# Shaping a nanobody against a methyltransferase-like DNA-binding domain

The target is a protein containing a methylated-DNA-[protein]-cysteine S-methyltransferase DNA-binding domain. The site spans helices and loops, with charged side chains interspersed among hydrophobic ones.

Target sequence: MTDETRELIWRTVARIPPGQVATYGQVAREAGLGRRARMVGRALRSLPPGSDVPWHRVVNARGEISLPASGDSGQEQRRRLQAEGIVFSDGRIDLDRFRWQPSLDELLWGPPDP

The binder, a nanobody of 121 residues, starts as: QVQLVESGGGLVQAGDSLRLSCAASGLTSSIFALGWFRQAPGREREFVASILVIIGITYGTDSVKGRFAISRDNAKNTMYLQMNSLKPEDTAVYYCAARTIGFSGELTDYWGQGTQVTVSS

Predicted complex (target, then binder):
């Protein structure tokens, strides 16, 4: 993965507002990477320590935290999301309620309407 | 600063072809997409075609599919719109554009000054 691609992913994640979440697939599409959701995961794992990129706002397609518990990253992600007002029910976030909805103007360059 | 300059417009007859060029300078590694838009008199500017810079996938609006093709020459920092089988309804000012994403996630669009394409019947 090139430095340019990684930076584009990080900048795309920075667009997600507090109190909202995006899926890995959604971030890939918003970064202009098509359906390359795995690249998003790889880019987020390569964040330098102390980064302000809101990696905690990225969840899987089921609304679940998918980061391994190594170093308690999953607990930290949950804590940050809860501090922003995200609600978990049975380990899942209700994406109908909390999913990031970029403006229509931000979508005019992409594929046709969903 | 980013500058986009279109060329290749002109007056042609229905059925003819044209190739528009967009020379770009000042573009950074944060470029999300490059694209073409058009605006006919009395109408809103509309999307024509785009290319995603990293993966090279292209998109085109339905009215131009099969007739127009966007392409990019990275070595010359130039984007093209090949327009075939032109129709009078393709008459418009054509703008090239670039979309970038800033460090804090802000989207910025850059626009050229436009080039006139006129298709007579």
């Amino acid at each position: 993965m090139t430095d340019e691609t990684r930076e584009l992913i990080w900048r795309t994640v920075a667009r997600i507002p507090p109190g909202q979440v995006a899926t890995y697939g959604q971030v890939a599409r918003e970064a202009g990477l098509g359906r390359r959701a795995r690249m998003v995961g790889r880019a987020l794992r390569s964040l330098p320590p102390g980064s302000d990129v809101p990696w905690h706002r990225v969840v899987n397609a089921r609304g679940e935290i998918s980061l391994p518990a190594s170093g308690d990253s999953g607990q930290e992600q949950r804590r940050r999301l809860q501090a922003e007002g995200i609600v978990f029910s049975d380990g899942r976030i209700d994406l109908d309620r909390f999913r990031w909805q970029p403006s229509l103007d931000e979508l005019l360059w992409g594929p046709p309407d969903p | 600063q980013v500058q986009l300059v279109e060329s290749g417009g002109g007056l042609v007859q229905a059925g003819d072809s044209l190739r528009l060029s967009c020379a770009a300078s000042g573009l950074t590694s944060s470029i999300f997409a490059l694209g073409w838009f058009r605006q006919a008199p009395g109408r809103e500017r509309e999307f024509v075609a785009s290319i995603l810079v990293i993966i090279g996938i292209t998109y085109g609006t339905d009215s131009v599919k099969g007739r127009f093709a966007i392409s990019r020459d990275n070595a010359k920092n130039t984007m093209y719109l090949q327009m075939n089988s032109l129709k009078p309804e393709d008459t418009a000012v054509y703008y090239c554009a670039a979309r970038t994403i800033g460090f804090s996630g802000e989207l910025t669009d850059y626009w050229g000054q436009g080039t006139q394409v006129t298709v007579s019947s």

All structures and changes in binding described here come from computation, not measurement. Residues are numbered sequentially along each chain, rather than by an antibody scheme. Each design is compared with the baseline, meaning the best design so far.

## Around target W109 and the first helix

What does G35→S do in the binder's CDR1? It is predicted to weaken binding. G35 only grazes target W109, and the serine version cannot be placed reliably on the target. There may be too little room for a side chain here, though the contacts don't settle it.

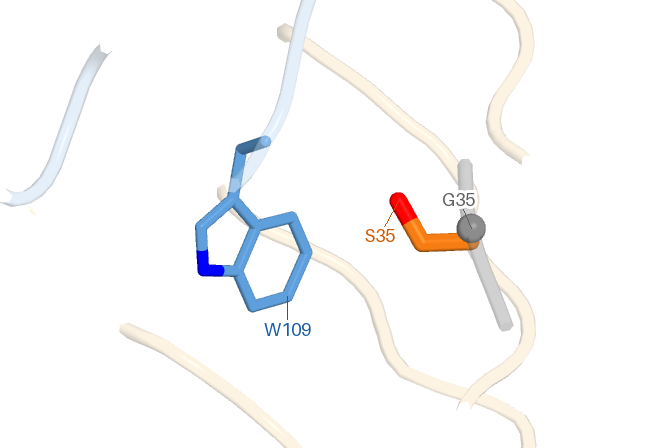
G35→S beside target W109, with the old residue in gray, the new in orange and the target in blue. In every panel, a dashed line is a polar contact in that particular model; the discussion ignores those that don't recur across predictions.

How does I101→D fare in CDR3? Predicted affinity decreases. I101 rests against target L8 and R11, and its backbone hydrogen-bonds to R11. Aspartate could in principle pair with that arginine, but no dependable binding geometry emerges, suggesting that the nonpolar packing is worth more.

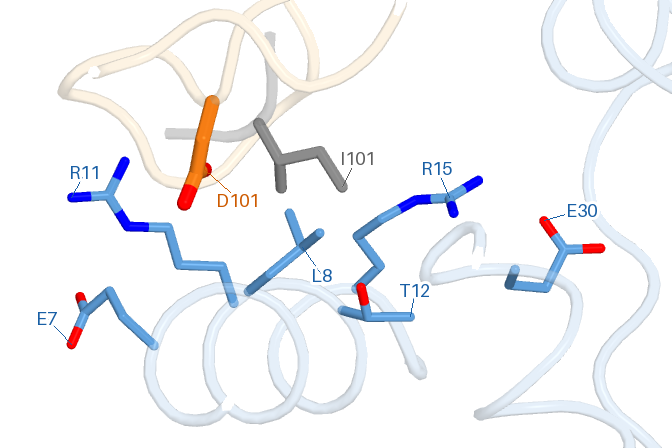
I101→D, laid onto the baseline pose, among target E7, L8, R11, T12, R15 and E30.

What about an acid in CDR1, with S30→E? This swap is expected to hurt. Binder S30 touches and hydrogen-bonds to target R11, whereas the glutamate design has no clear placement. Repulsion from the nearby target E4 and E7 is one possible cause.

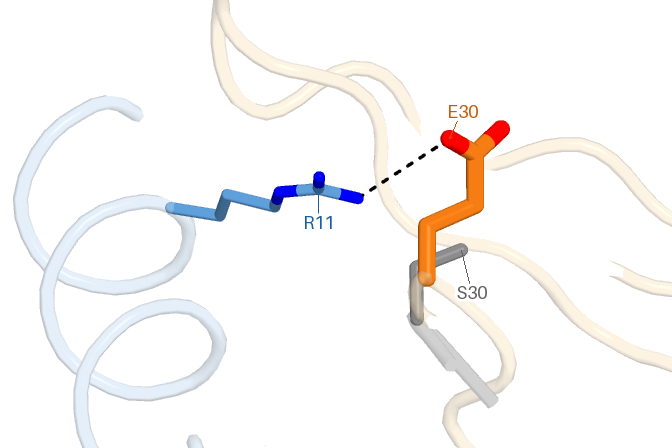
S30→E next to target R11.

Does L107→Y suit CDR3? The modelled interface deteriorates. Binder L107 lies against target R15 and E106, whose carbon stems can accommodate a leucine. Tyrosine may be too bulky, but its position is too uncertain to tell. The starting design remains the baseline.

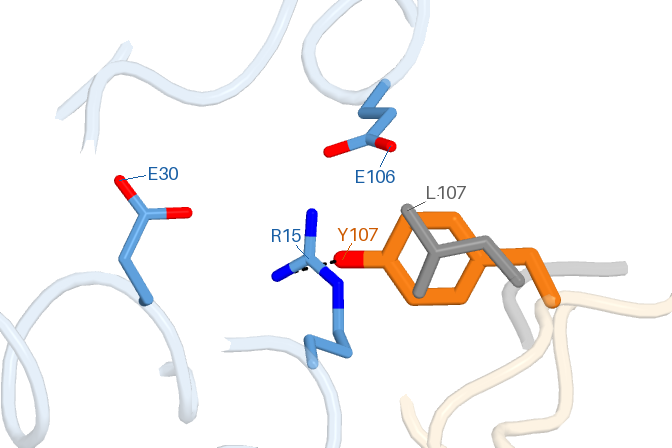
Binder L107→Y with target R15, E30 and E106.

## CDR2 and the loop around target L33

Does moving a side-chain branch, with I55→L, matter? It is predicted to strengthen binding, and this design becomes the baseline. Both residues touch target L33 and R36, so the differences lie elsewhere: binder F32 and I54 gain target L8, binder I101 gains target R15, and F32 leaves target G32. Leucine's shape may let the neighboring loops settle closer to the helix.

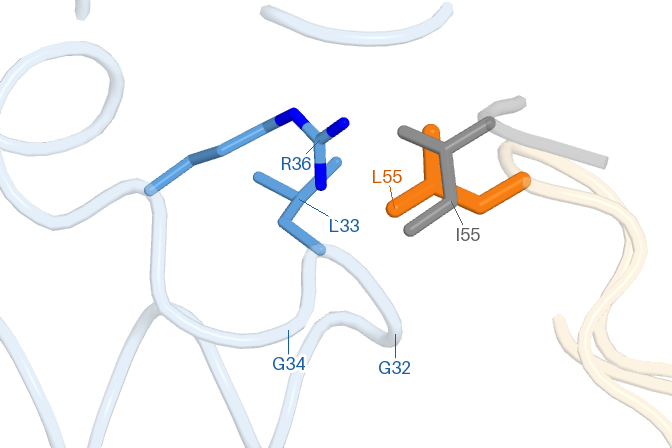
I55→L against target G32, L33, G34 and R36.

Next door, what comes of I54→Y? Predicted affinity decreases sharply. Binder I54 bridges target L8 and L33, and with tyrosine the complex has no convincing arrangement. The space between those leucines probably suits something smaller than an aromatic ring.

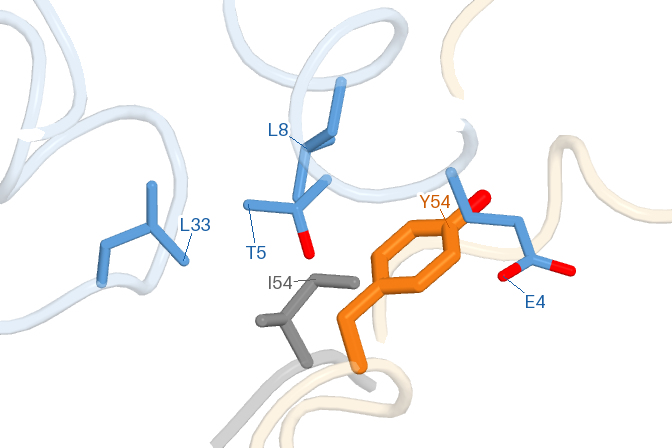
I54→Y among target E4, T5, L8 and L33.

And a shorter side chain, with L55→V? It is predicted to diminish binding, so leucine stays. Valine keeps target L33 but no longer reaches R36. Binder I54 also loses target L8, and binder D109 loses target W109. Reach seems to matter at position 55.

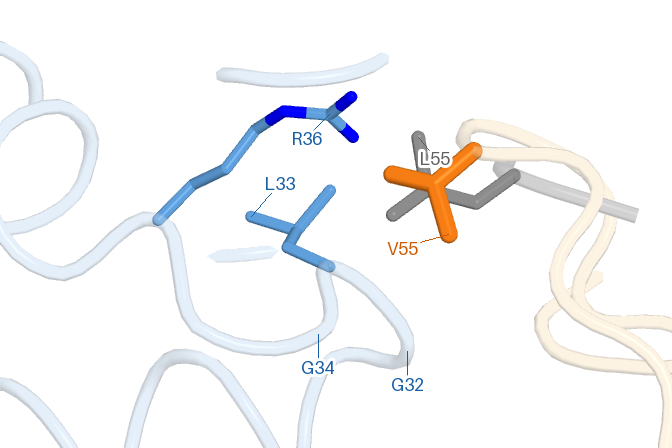
L55→V beside target G32, L33, G34 and R36.

## Along CDR3

What happens with R99→T? The modelled interface deteriorates badly. Binder R99 lies against target W109 and hydrogen-bonds to the backbone of target E106. The threonine design finds no trustworthy pose, plausibly because so short a side chain cannot do both jobs.

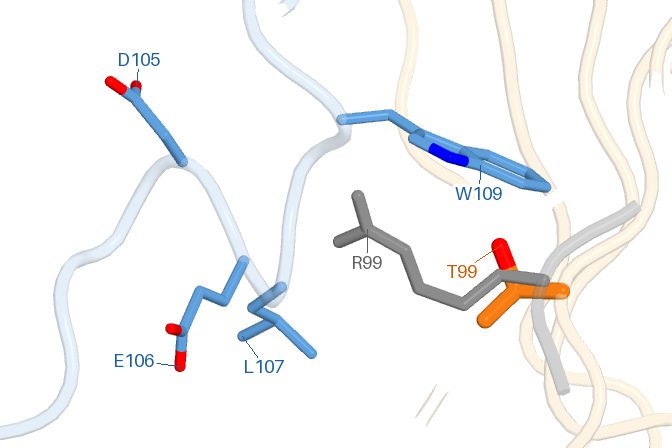
R99→T, laid onto the baseline pose, with target D105, E106, L107 and W109.

How does the loop respond to G102→V? The swap is expected to hurt a great deal. G102 only brushes target R11, and the valine design's placement is unresolved, so contacts explain little. Glycine allows backbone angles that valine resists, and the loop may depend on them.

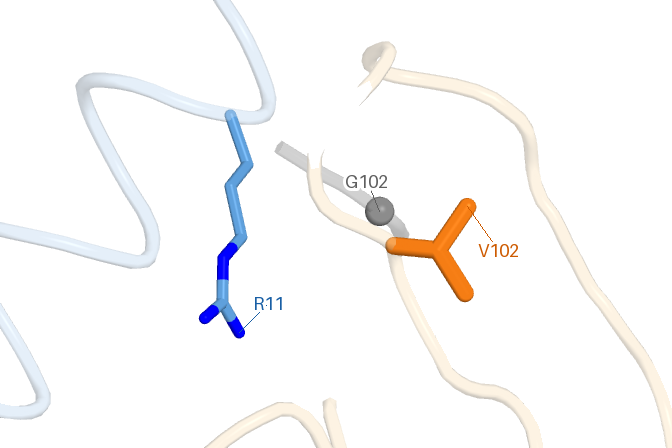
G102→V near target R11.

## Facing target E7, L8 and R11

What is the joint effect of S30→K + F32→L + S50→G? Together they are predicted to weaken binding, and none is carried forward. K30 trades the hydrogen bond to target R11 for packing against E4, E7 and R11. L32 keeps target L8 and A31 but drops target L107, while G50 gives up serine's contact with target W109. Binder Y59 gains target P112. No single swap can be blamed.

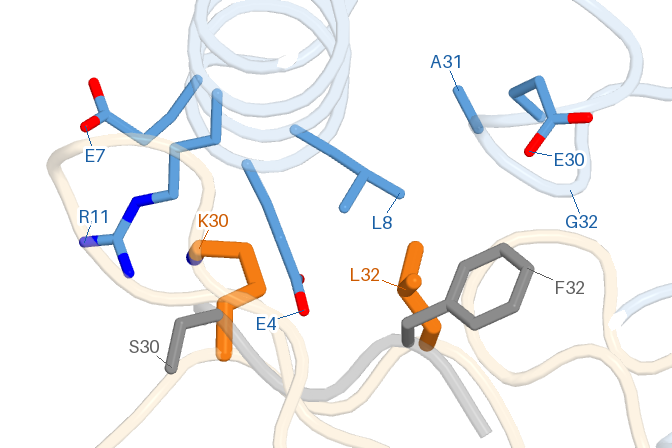
Binder F32→L and S30→K with target E4, E7, L8, R11, E30, A31 and G32.

How does S30→L do on its own? It is predicted to boost binding and joins L55 in the baseline. Serine's hydrogen bond to target R11 goes, but leucine spreads across target E4, E7, L8 and R11. Elsewhere, binder Y59 gains target G110 and binder D109 loses target W109. Charged side chains have nonpolar stems, and covering these along with L8 may outweigh an exposed hydrogen bond.

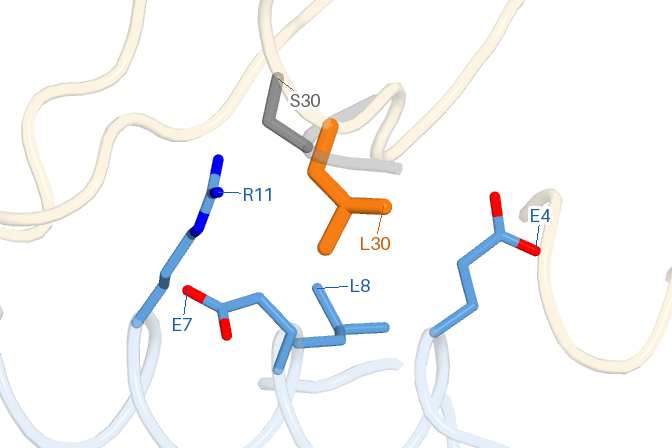
S30→L against target E4, E7, L8 and R11.

What does a positive charge bring, with F103→R? Predicted affinity is essentially unchanged, and the baseline keeps phenylalanine. F103 leans on target E7 and R11. Arginine forms a salt bridge with E7 but also sits near the positive R11, so attraction and repulsion may roughly cancel.

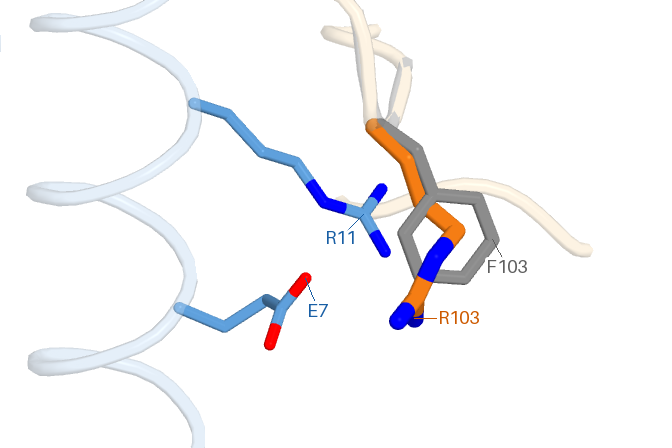
F103→R with target E7 and R11.

## The patch between target L8, L33 and L108

Where does F32→L + I54→P + F103→R lead? The modelled interface improves greatly, and all three swaps enter the baseline. F32 touches only target A31 in the outgoing baseline, whereas L32 reaches L8, A31 and L108. P54 keeps target T5, L8 and L33, exchanging E4 for G32. R103 again pairs with target E7 close to R11. In addition, binder L52 gains target L108 and P111, and binder I57 gains target L33.

Proline may stiffen CDR2 in a shape that fits this patch. Since R103 alone makes little difference, positions 32 and 54 are the likelier contributors, but their effects cannot be separated.

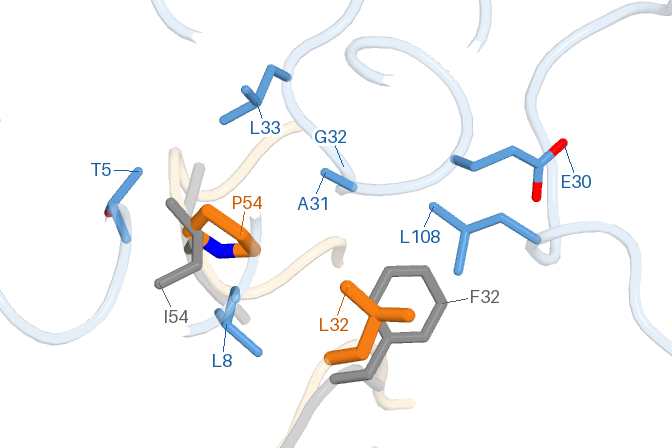
Binder I54→P and F32→L among target T5, L8, E30, A31, G32, L33 and L108.

What if P54 stays while L32→F + L55→T + R103→F go in? Predicted affinity decreases steeply. F32 touches target A31 and G32, losing L8 and L108. T55 keeps target L33 and hydrogen-bonds to the G32 backbone, but gives up leucine's contacts with R36 and M39. F103 rests on target R11 without the E7 salt bridge. Binder L52, P54 and I57 lose target L108, G32 and L33, respectively. Proline apparently needs suitable neighbors, although the loss cannot be pinned on one swap.

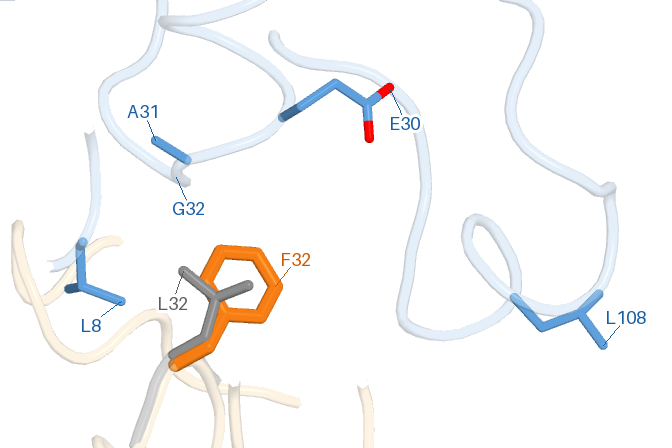
Binder L32→F with target L8, E30, A31, G32 and L108.

How does L32→Y compare with the baseline? It is predicted to diminish binding severely. Tyrosine keeps target L8 and A31 and adds E30, hydrogen-bonding to its backbone, but loses L108. Binder L52 also parts from target L108 and P111, and P54 from target G32. The larger ring may disturb CDR2's packing by more than a hydrogen bond can repay.

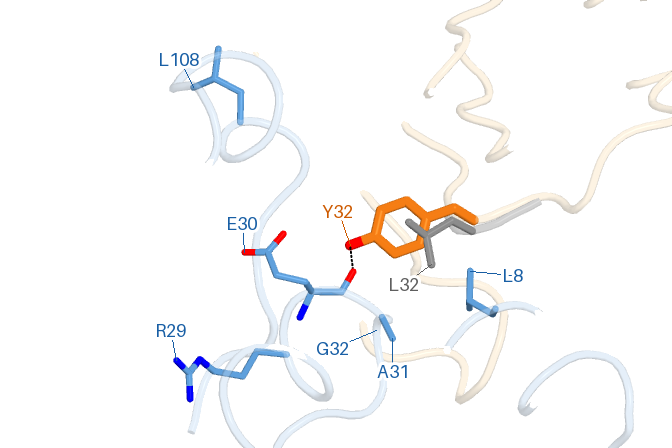
Binder L32→Y among target L8, R29, E30, A31, G32 and L108.

What does P54→W do? The modelled interface deteriorates markedly, so proline stays. P54 nestles among target T5, L8, G32 and L33, while tryptophan touches only E4 and L8 on the helix. Binder L32, L52 and I57 lose target L108, P111 and L33, respectively. As with tyrosine here, a large aromatic seems not to fit between helix and loop.

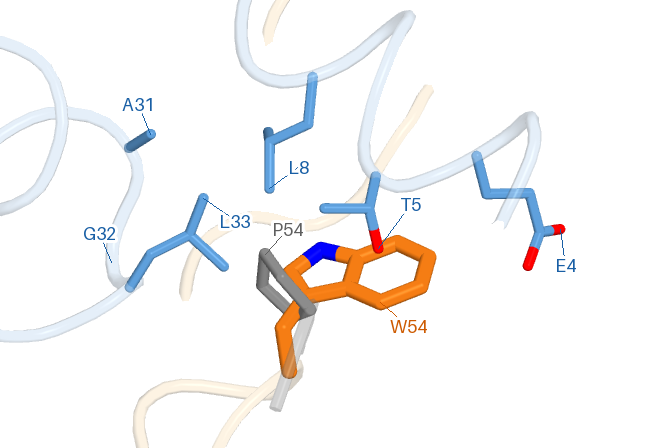
P54→W with target E4, T5, L8, A31, G32 and L33.

## The whole interface

The best design carries S30→L + F32→L + I54→P + I55→L + F103→R. Its interface is modelled with confidence, and it is predicted to bind far better than the starting nanobody.

Final sequence: QVQLVESGGGLVQAGDSLRLSCAASGLTSLILALGWFRQAPGREREFVASILVPLGITYGTDSVKGRFAISRDNAKNTMYLQMNSLKPEDTAVYYCAARTIGRSGELTDYWGQGTQVTVSS

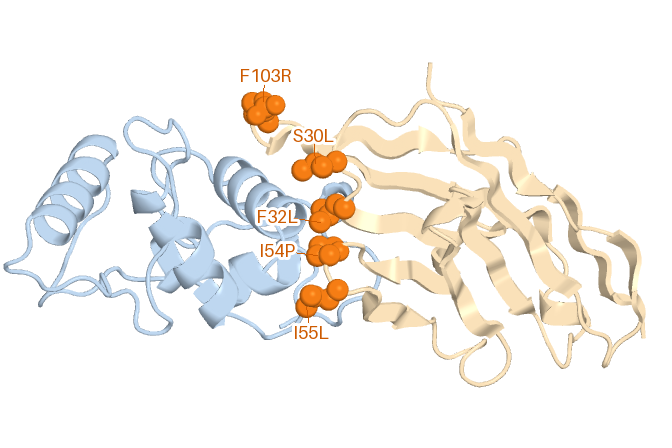
The final complex, with the target in pale blue, the binder in pale orange and the side chains that differ from the start as orange spheres.

The predictions favor nonpolar, nonaromatic side chains across the target's first helix and L33 loop. Binder position 30 does best with leucine over target E7, L8 and R11, and position 55 with leucine reaching target L33, R36 and M39. Leucine at 32 and proline at 54, supported as a combination, fill the patch between.

They also favor keeping the residues that surround target W109: binder A33, F37, F47, S50, A97 and R99. Of these only R99 is tested alone, and its long side chain also hydrogen-bonds to the target backbone. Elsewhere in CDR3, they favor aliphatic I101 and L107 and glycine at 102, while position 103 accepts phenylalanine or arginine.

The changes expected to hurt are aromatics at binder position 54, tyrosine at 32 or 107, acids at 30 or 101, shorter side chains at 55 or 99, and added bulk at glycines 35 and 102. On this target, the predictions tend to value continuous packing above an extra hydrogen bond.